Mutations in an antibody Fv designed against a DUF1330 domain-containing protein

An arginine on a helix of the target, a DUF1330 domain-containing protein from Phyllobacteriaceae, gives this site its most distinctive feature: a long, flexible side chain tipped with positive charge. Around it lies a mixed polar and nonpolar surface of helix and strand.

Target sequence: MPAHVIIEVEVKDANLYEDYRHKLPPTMADFGGAAIARGFTELLEGETLMDRLSVIEFPDRQSALAWYSSPRVQALSEQRKAAANVTVRLVVTG

Starting antibody Fv: VH: EVQLVQSGAEVKKPGSSVKVSCKASGGIFRHYIISWVRQAPGQGLEWMGAIKLVFGTANYAQKFQGRVTITADESTSTAYMELSSLRSEDTAVYYCARSDPEFPYFDYWGQGTLVTVSS VL: NFMLTQPHSVSESPGKTVTISCTRSSGDIAREYAQWYQQRPGSAPTTVIYEFSYRASGVPDRFSGSIDSSSNSASLTISGLKTEDEADYYCQSYDQRLGIDVFGGGTKLTVL

This is the structural model for those sequences.
């Protein structure tokens, strides 16, 4: 069953973020992953500064977890943290 | 290795319909967005609509709403655009173009299909 | 819906710099990425700039893109202009709310 990773973003450094965003897709492809939705969000209720959202589809939950834990993704961690405030969530029930 | 190959040129009479195909190779078809863009002689590019295969949904420019239908067949990796109630001003080159949600620009274009509408 | 307005034509001499503007009529262009395409007669368009300032693969670095939030516009700049740059140039942006793409009217670049 396909698995979905939800990524929400508040950009802190636009240039670092755009560079990070271009480096990330090759890491997803190795695990069969690809973004299926991406956009700016409109806040309807609640409070958050995160105004961008991506949904990434993987073939299964194991592929999503292996991707997140992979050396290539983890090597981008410092740039991601410098570039943006990010939450990364895996949908538990597909 | 990525290619978008379109069906051949067509000559149509006013009031009829045309259905243009766009066969995609390379990548995982389900993850792409296929847009249709036309260009009348001497005119600019005009986006007609697109299909997002993951959701099975199509969006259309208001101008074409009600006359255009965009569909796809995942088993053959082929998108289709059907334009009905043809008029002479629908004479144009029709392009398919590919994008994905991560990089929303048209990274590959088909070769174009000339549709001529004349009596 | 919004419109993207480009000059109809621009011209400049080889070796000089030209800038083509693309002004968005409503909504914030900074939040809706802008792209630039080059089209030669008889050919399909090809991407030169995406997301304001990123060059597509194989595009020379003399092509650059920028944004001006105060005028709600994007710009394509070609420095070191060559005769091979003579083409039509289209900007394009996306309307996330409506799920549609919008092209500018196109700019004919003449190199003389």
């Amino acid at each position: 069953m396909p698995a979905h990773v939800i990524i929400e973003v508040e950009v802190k450094d636009a240039n670092l973020y755009e560079d990070y965003r271009h480096k990330l897709p090759p890491t997803m492809a190795d695990f069969g992953g690809a973004a299926i939705a991406r956009g700016f969000t409109e806040l309807l209720e609640g409070e958050t500064l995160m105004d961008r959202l991506s949904v990434i589809e993987f073939p299964d939950r194991q592929s999503a977890l292996a991707w997140y834990s992979s050396p290539r993704v983890q090597a981008l961690s410092e740039q991601r943290k410098a570039a943006a405030n990010v939450t990364v969530r895996l949908v538990v029930t597909g | 290795e990525v290619q978008l190959v379109q069906s051949g040129a067509e000559v149509k009479k006013p009031g009829s319909s045309v259905k243009v195909s766009c066969k995609a190779s390379g990548g995982i078809f389900r993850h792409y967005i296929i847009s249709w863009v036309r260009q009348a002689p001497g005119q600019g590019l005009e986006w007609m609509g697109a299909i997002k295969l993951v959701f099975g949904t199509a969006n259309y420019a208001q101008k074409f709403q009600g006359r255009v239908t965009i569909t796809a067949d995942e088993s053959t990796s082929t998108a289709y655009m059907e334009l009905s109630s043809l008029r002479s001003e629908d004479t144009a080159v029709y392009y398919c173009a590919r994008s994905d949600p991560e990089f929303p620009y048209f990274d590959y274009w088909g070769q174009g299909t000339l549709v001529t509408v004349s009596s | 819906n919004f419109m993207l307005t480009q000059p109809h034509s621009v011209s400049e001499s080889p070796g000089k710099t030209v800038t083509i503007s693309c002004t968005r009529s409503s909504g914030d262009i900074a939040r809706e990425y802008a792209q630039w395409y080059q089209q030669r007669p008889g050919s399909a368009p090809t991407t030169v700039i995406y997301e304001f300032s990123y060059r597509a693969s194989g595009v020379p670095d003399r092509f650059s893109g920028s944004i001006d939030s105060s005028s709600n516009s994007a710009s394509l700049t070609i420095s070191g202009l060559k005769t091979e740059d003579e083409a039509d140039y289209y900007c394009q942006s996306y309307d996330q709310r409506l799920g549609i793409d919008v092209f500018g009217g196109g700019t004919k670049l003449t190199v003389l």

All structures and binding effects described here come from computation rather than measurement. Numbering is sequential along each chain. Binder residues are marked VH or VL, and unmarked residues belong to the target. A script chooses the mutations and applies them to the best design so far, called the working design.

Trial 1 combines VH F55V in CDR-H2 with VL Y50S in the framework. The phenylalanine grazes target I36 and A37, and the tyrosine grazes H22. The variant is less likely to bind, by the model, and is set aside. It has no reliable pose, so any value of these rings in shaping the rim remains conjecture.

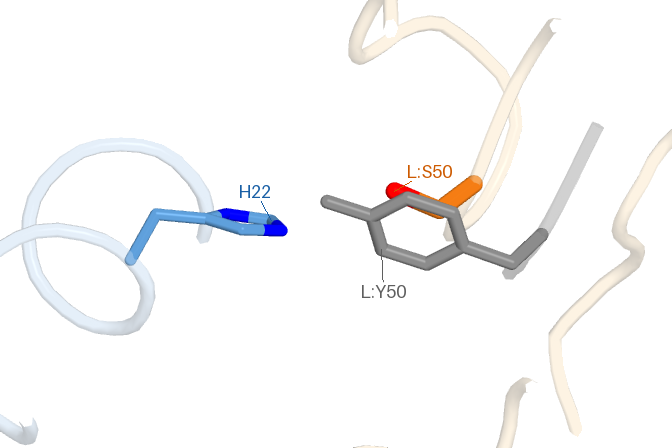
VL Y50S near target H22, with the old side chain gray, the new one orange and the target blue. Each close-up shows one of several predicted models, with close polar atoms joined by dashes; a bond that most other predictions lack is treated as absent in the text.

Trial 2 makes VH P101E in CDR-H3 and VL R31M in CDR-L1. The proline rests on I36 and A37, while the arginine lies against F40 and forms a salt bridge with D51. The pair is predicted to be tolerated, without gain, and is not kept. The glutamate adds contact with A35, but the salt bridge disappears and VL Q96 lets go of F40. Gains and losses may cancel.

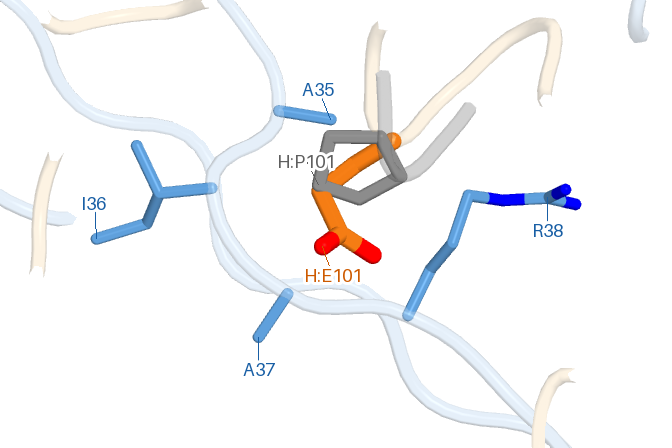
VH P101E with target A35, I36, A37 and R38.

In trial 3, VH H31L replaces a CDR-H1 histidine touching A34, and VL E51R replaces a CDR-L2 glutamate that sits near E18 and pairs with R21. The model makes binding far less likely and gives no dependable pose. Putting a positive charge beside R21 plausibly turns attraction into repulsion, although the leucine may also contribute.

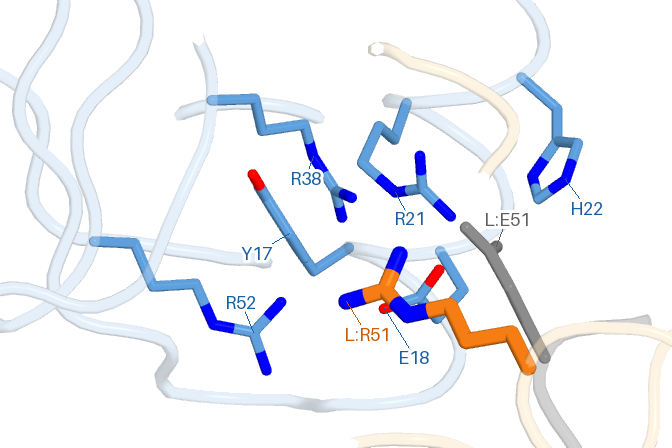
VL E51R laid onto the earlier design's pose, near target E18, R21 and H22.

Trial 4 introduces VH E102W and VH P104F, both in CDR-H3. The glutamate forms a salt bridge with R21, touches P25 and hydrogen-bonds through its backbone to R21 and R38; the proline only brushes R38. The change is predicted to be advantageous, and both mutations enter the working design. The tryptophan keeps the backbone bonds, adds a hydrogen bond to the R21 backbone and nestles among R21, L24, P25, M28, A35 and S54. The phenylalanine settles against R38, while VH P101 slips off A37. Covering this largely nonpolar patch probably outweighs the lost salt bridge, though the two mutations' shares cannot be separated.

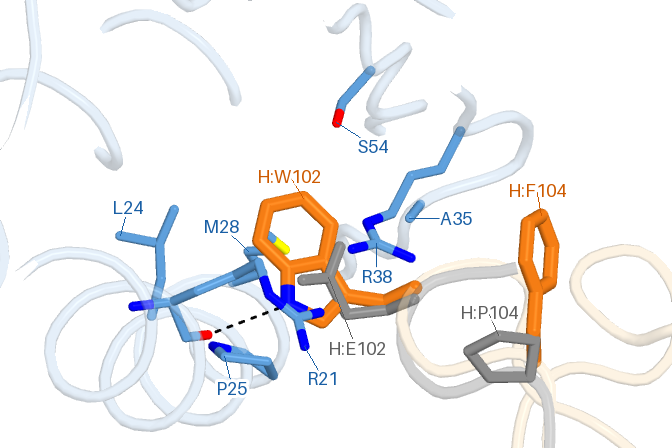
VH E102W and VH P104F among target R21, L24, P25, M28, A35 and R38.

Trial 5 brings together VH K52L in CDR-H2, VH F103Y in CDR-H3 and VL D101E in CDR-L3. Of the old residues, only the phenylalanine makes steady contact, with R21, H22 and P25. By the model, this variant is far more likely to bind, and it becomes the working design. The leucine reaches A37, as do VH F55 and VH P101, and VH H31 shifts from A34 to I36. The tyrosine stays on H22 and P25 and gains a backbone hydrogen bond to R38 as VH W102 loses its own. VL E101 has no lasting contact. Closer nonpolar packing around A37 may contribute, but no mutation can be credited alone.

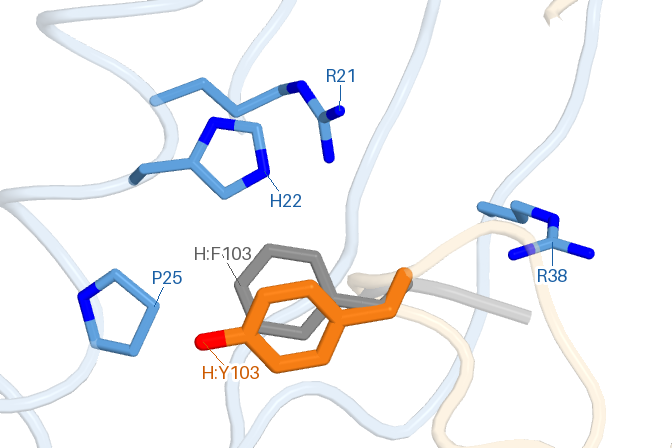
VH F103Y with target R21, H22, P25 and R38.

Trial 6 exchanges three tyrosines through VL Y33L, VL Y50H and VL Y54F. The first, in CDR-L1, hydrogen-bonds to E18; the second skims H22; the third, in CDR-L2, hydrogen-bonds to H22. The set is predicted to be strongly damaging. All three replacements touch the helix, with the phenylalanine spanning E18, D19 and H22, yet both hydrogen bonds vanish and VH L52 leaves A37. Added packing seems a poor substitute for hydroxyls on this polar face.

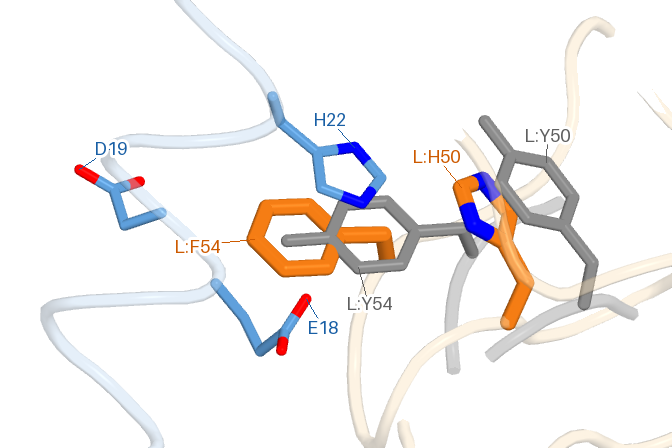
VL Y54F and VL Y50H beside target E18, D19 and H22.

Trial 7 tests VH D100W, VH Y103A and VL Y54H. The CDR-H3 aspartate lightly touches A35 and R38, and both tyrosines lie against H22. Binding becomes much less likely, by the model. No trustworthy pose emerges, but added bulk at one loop position and a missing ring at another could well distort CDR-H3.

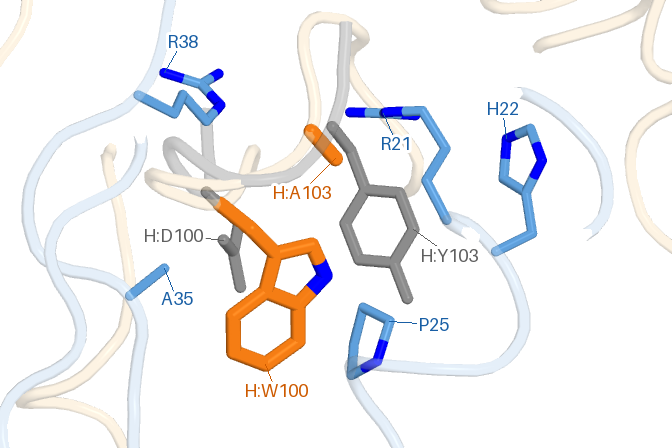
VH Y103A and VH D100W with target H22, P25, A35 and R38.

In trial 8, VH R30H replaces the CDR-H1 salt-bridge partner of E57, and VH W102E returns the tryptophan on the L24, P25 and M28 patch to glutamate. The prediction is severe damage, with no convincing placement on the target. The likely cost is the loss of a charge pair and a broad nonpolar contact at once.

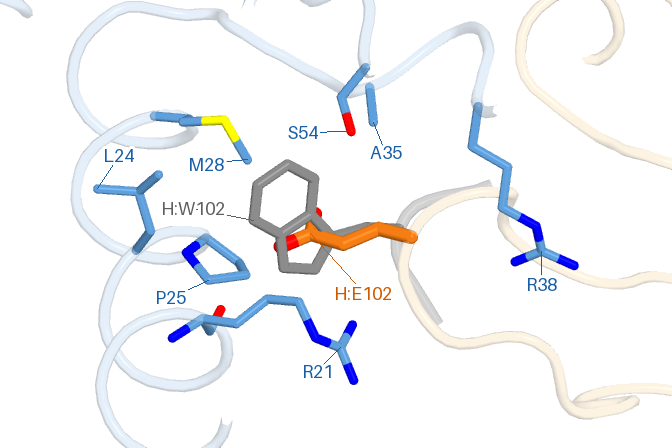
VH W102E laid onto the earlier design's pose, among target R21, L24, P25 and M28.

Trial 9 pairs VH Y103G, at the ring covering H22 and P25, with VL I29L, at a CDR-L1 position without steady contact. The model rates the variant far less likely to bind. Glycine merely brushes R38, and VH L52 and VH F55 both leave A37. Removing the ring probably uncovers the helix and loosens the loop.

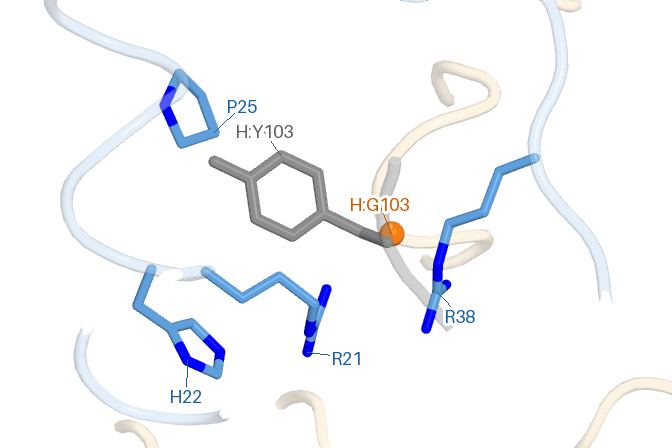
VH Y103G with target R21, H22, P25 and R38.

Trial 10 comprises VH I33W, VH W102Y and VL Y54T. The CDR-H1 isoleucine grazes R38, the tryptophan spans helix and strand, and the tyrosine hydrogen-bonds to H22. Together the mutations are predicted to be highly damaging. With the pose uncertain, one can only suggest that tyrosine underfills the tryptophan's space or that new bulk crowds R38.

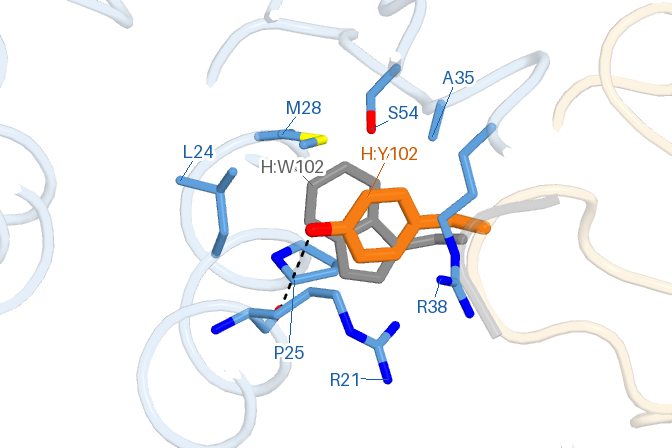
VH W102Y among target R21, L24, P25, M28 and A35.

Trial 11 applies VH Y103F, restoring the original ring over H22 and P25, and VL R97Y, replacing a CDR-L3 arginine that leans on F40. This design is much less likely to bind, by the model. The phenylalanine keeps the helix packing but lacks the backbone bond to R38, VL Y97 makes no steady contact, and VH L52 loses A37. The hydroxyl might help position the loop indirectly, though the lost F40 contact could matter as much.

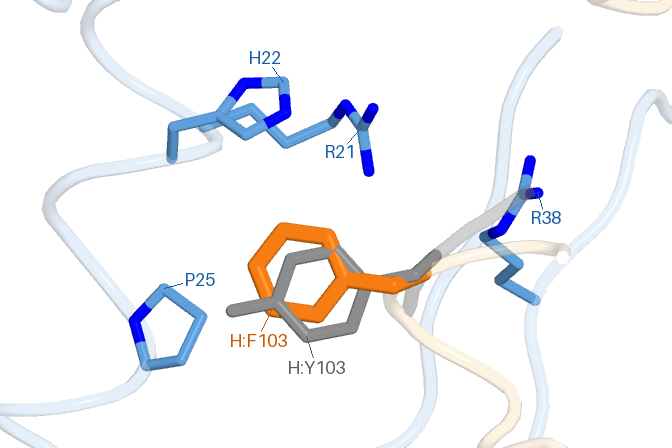
VH Y103F beside target R21, H22, P25 and R38.

Trial 12 alters two neighbours of H22 with VH Y103L and VL Y50R; the first tyrosine presses on it, while the second scarcely reaches it. Heavy damage is predicted, and the model cannot place the variant reliably. Leucine may fit less well than a flat ring, and arginine may be unwelcome near a helix bearing R21.

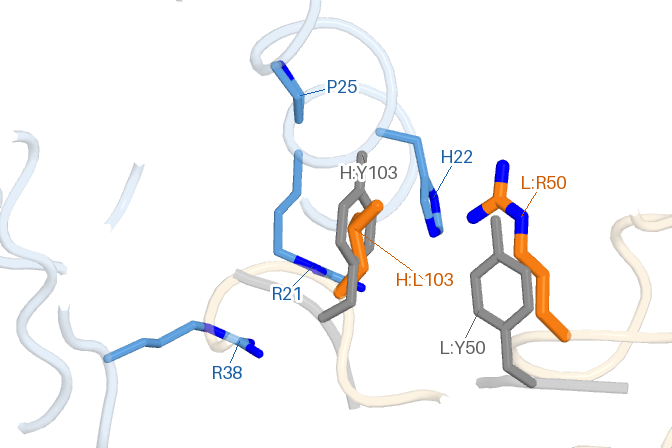
VH Y103L and VL Y50R with target R21, H22, P25 and R38.

Trial 13 makes VH F104M and VL R31Q. In the working design the phenylalanine lies against R21 and R38, and the arginine sits near the like-charged R52. The model finds binding far less likely. Methionine retains only R38, glutamine grazes F40, and VH Y103 loses its backbone bond to R38. An aromatic face probably suits the two target arginines better, and removing a possible repulsion does not compensate.

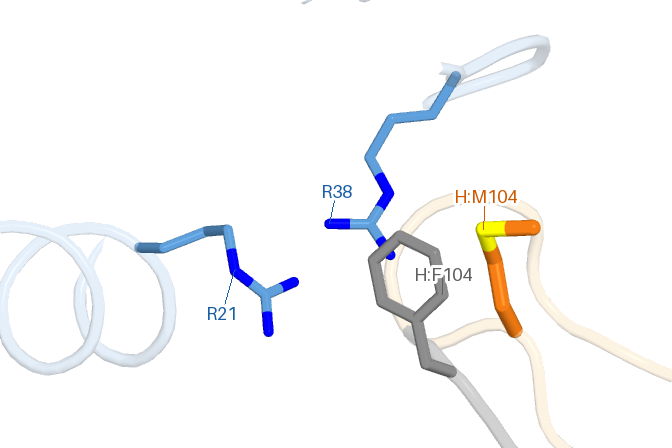
VH F104M with target R21 and R38.

Trial 14 changes CDR-L3 through VL Y94W and VL R97L, where the tyrosine skims R38 and the arginine rests on F40. The pair is predicted to be very damaging. Neither replacement holds a contact, although VH W102 gains S54 and VL Y33 bonds to R52. Losing the F40 contact echoes trial 11, but the contacts hardly explain so large a drop.

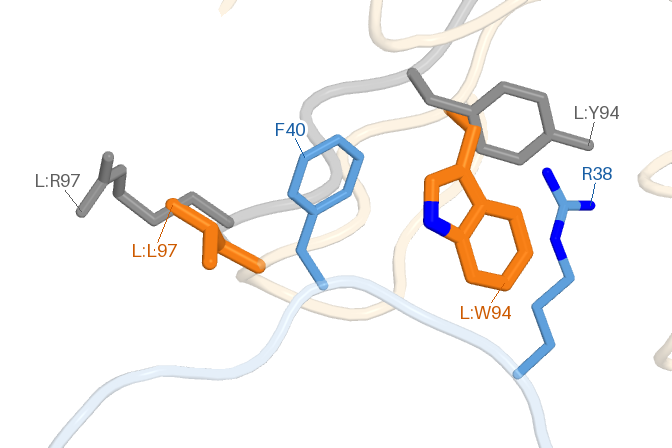
VL R97L and VL Y94W near target R38 and F40.

Trial 15 shortens three side chains with VH L52V, VH D100G and VL R31S. The leucine touches A37, the aspartate brushes A35 and R38, and the arginine lies near R52. By the model, the result is far less likely to bind. Valine and glycine make no steady contact, serine grazes F40, and VH W102 loses its packing with R21 and M28. Valine may be too short, and glycine may unsettle CDR-H3.

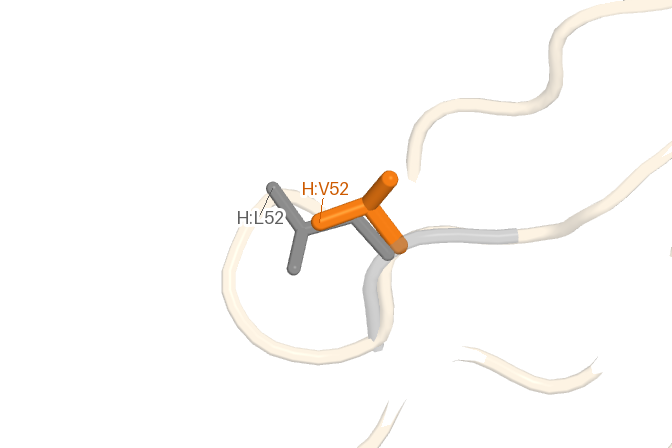
VH L52V, with the old binder laid onto the new pose and no target residue close enough to draw.

The best design overall is that of trial 5, carrying VH K52L, VH E102W, VH F103Y, VH P104F and VL D101E. The model makes it far more likely to bind than the starting Fv, with moderate confidence in the interface.

Final design: VH: EVQLVQSGAEVKKPGSSVKVSCKASGGIFRHYIISWVRQAPGQGLEWMGAILLVFGTANYAQKFQGRVTITADESTSTAYMELSSLRSEDTAVYYCARSDPWYFYFDYWGQGTLVTVSS VL: NFMLTQPHSVSESPGKTVTISCTRSSGDIAREYAQWYQQRPGSAPTTVIYEFSYRASGVPDRFSGSIDSSSNSASLTISGLKTEDEADYYCQSYDQRLGIEVFGGGTKLTVL

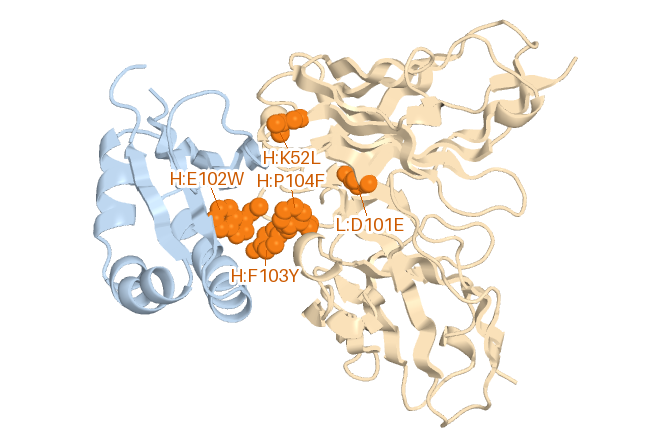
The final complex, with the target pale blue, the binder pale orange and side chains that differ from the start as orange spheres.

The predictions favor an aromatic CDR-H3 at the heart of this interface: tryptophan at VH 102 for the patch around L24, P25 and M28, tyrosine at VH 103 over H22 and P25, and phenylalanine at VH 104 against R21 and R38. Around that core they favor a nonpolar side chain at VH 52 long enough to reach A37, hydrogen-bonding tyrosines at VL 33 and VL 54 for E18 and H22, and arginine at VL 97 against F40. They also favor keeping the charge pairs of VH R30 with E57 and VL E51 with R21. Because every trial changes several residues, these preferences are inferences. The changes to avoid, by the model, are shrinking the central rings, putting glycine in CDR-H3, stripping the bonding hydroxyls and placing positive charge beside R21.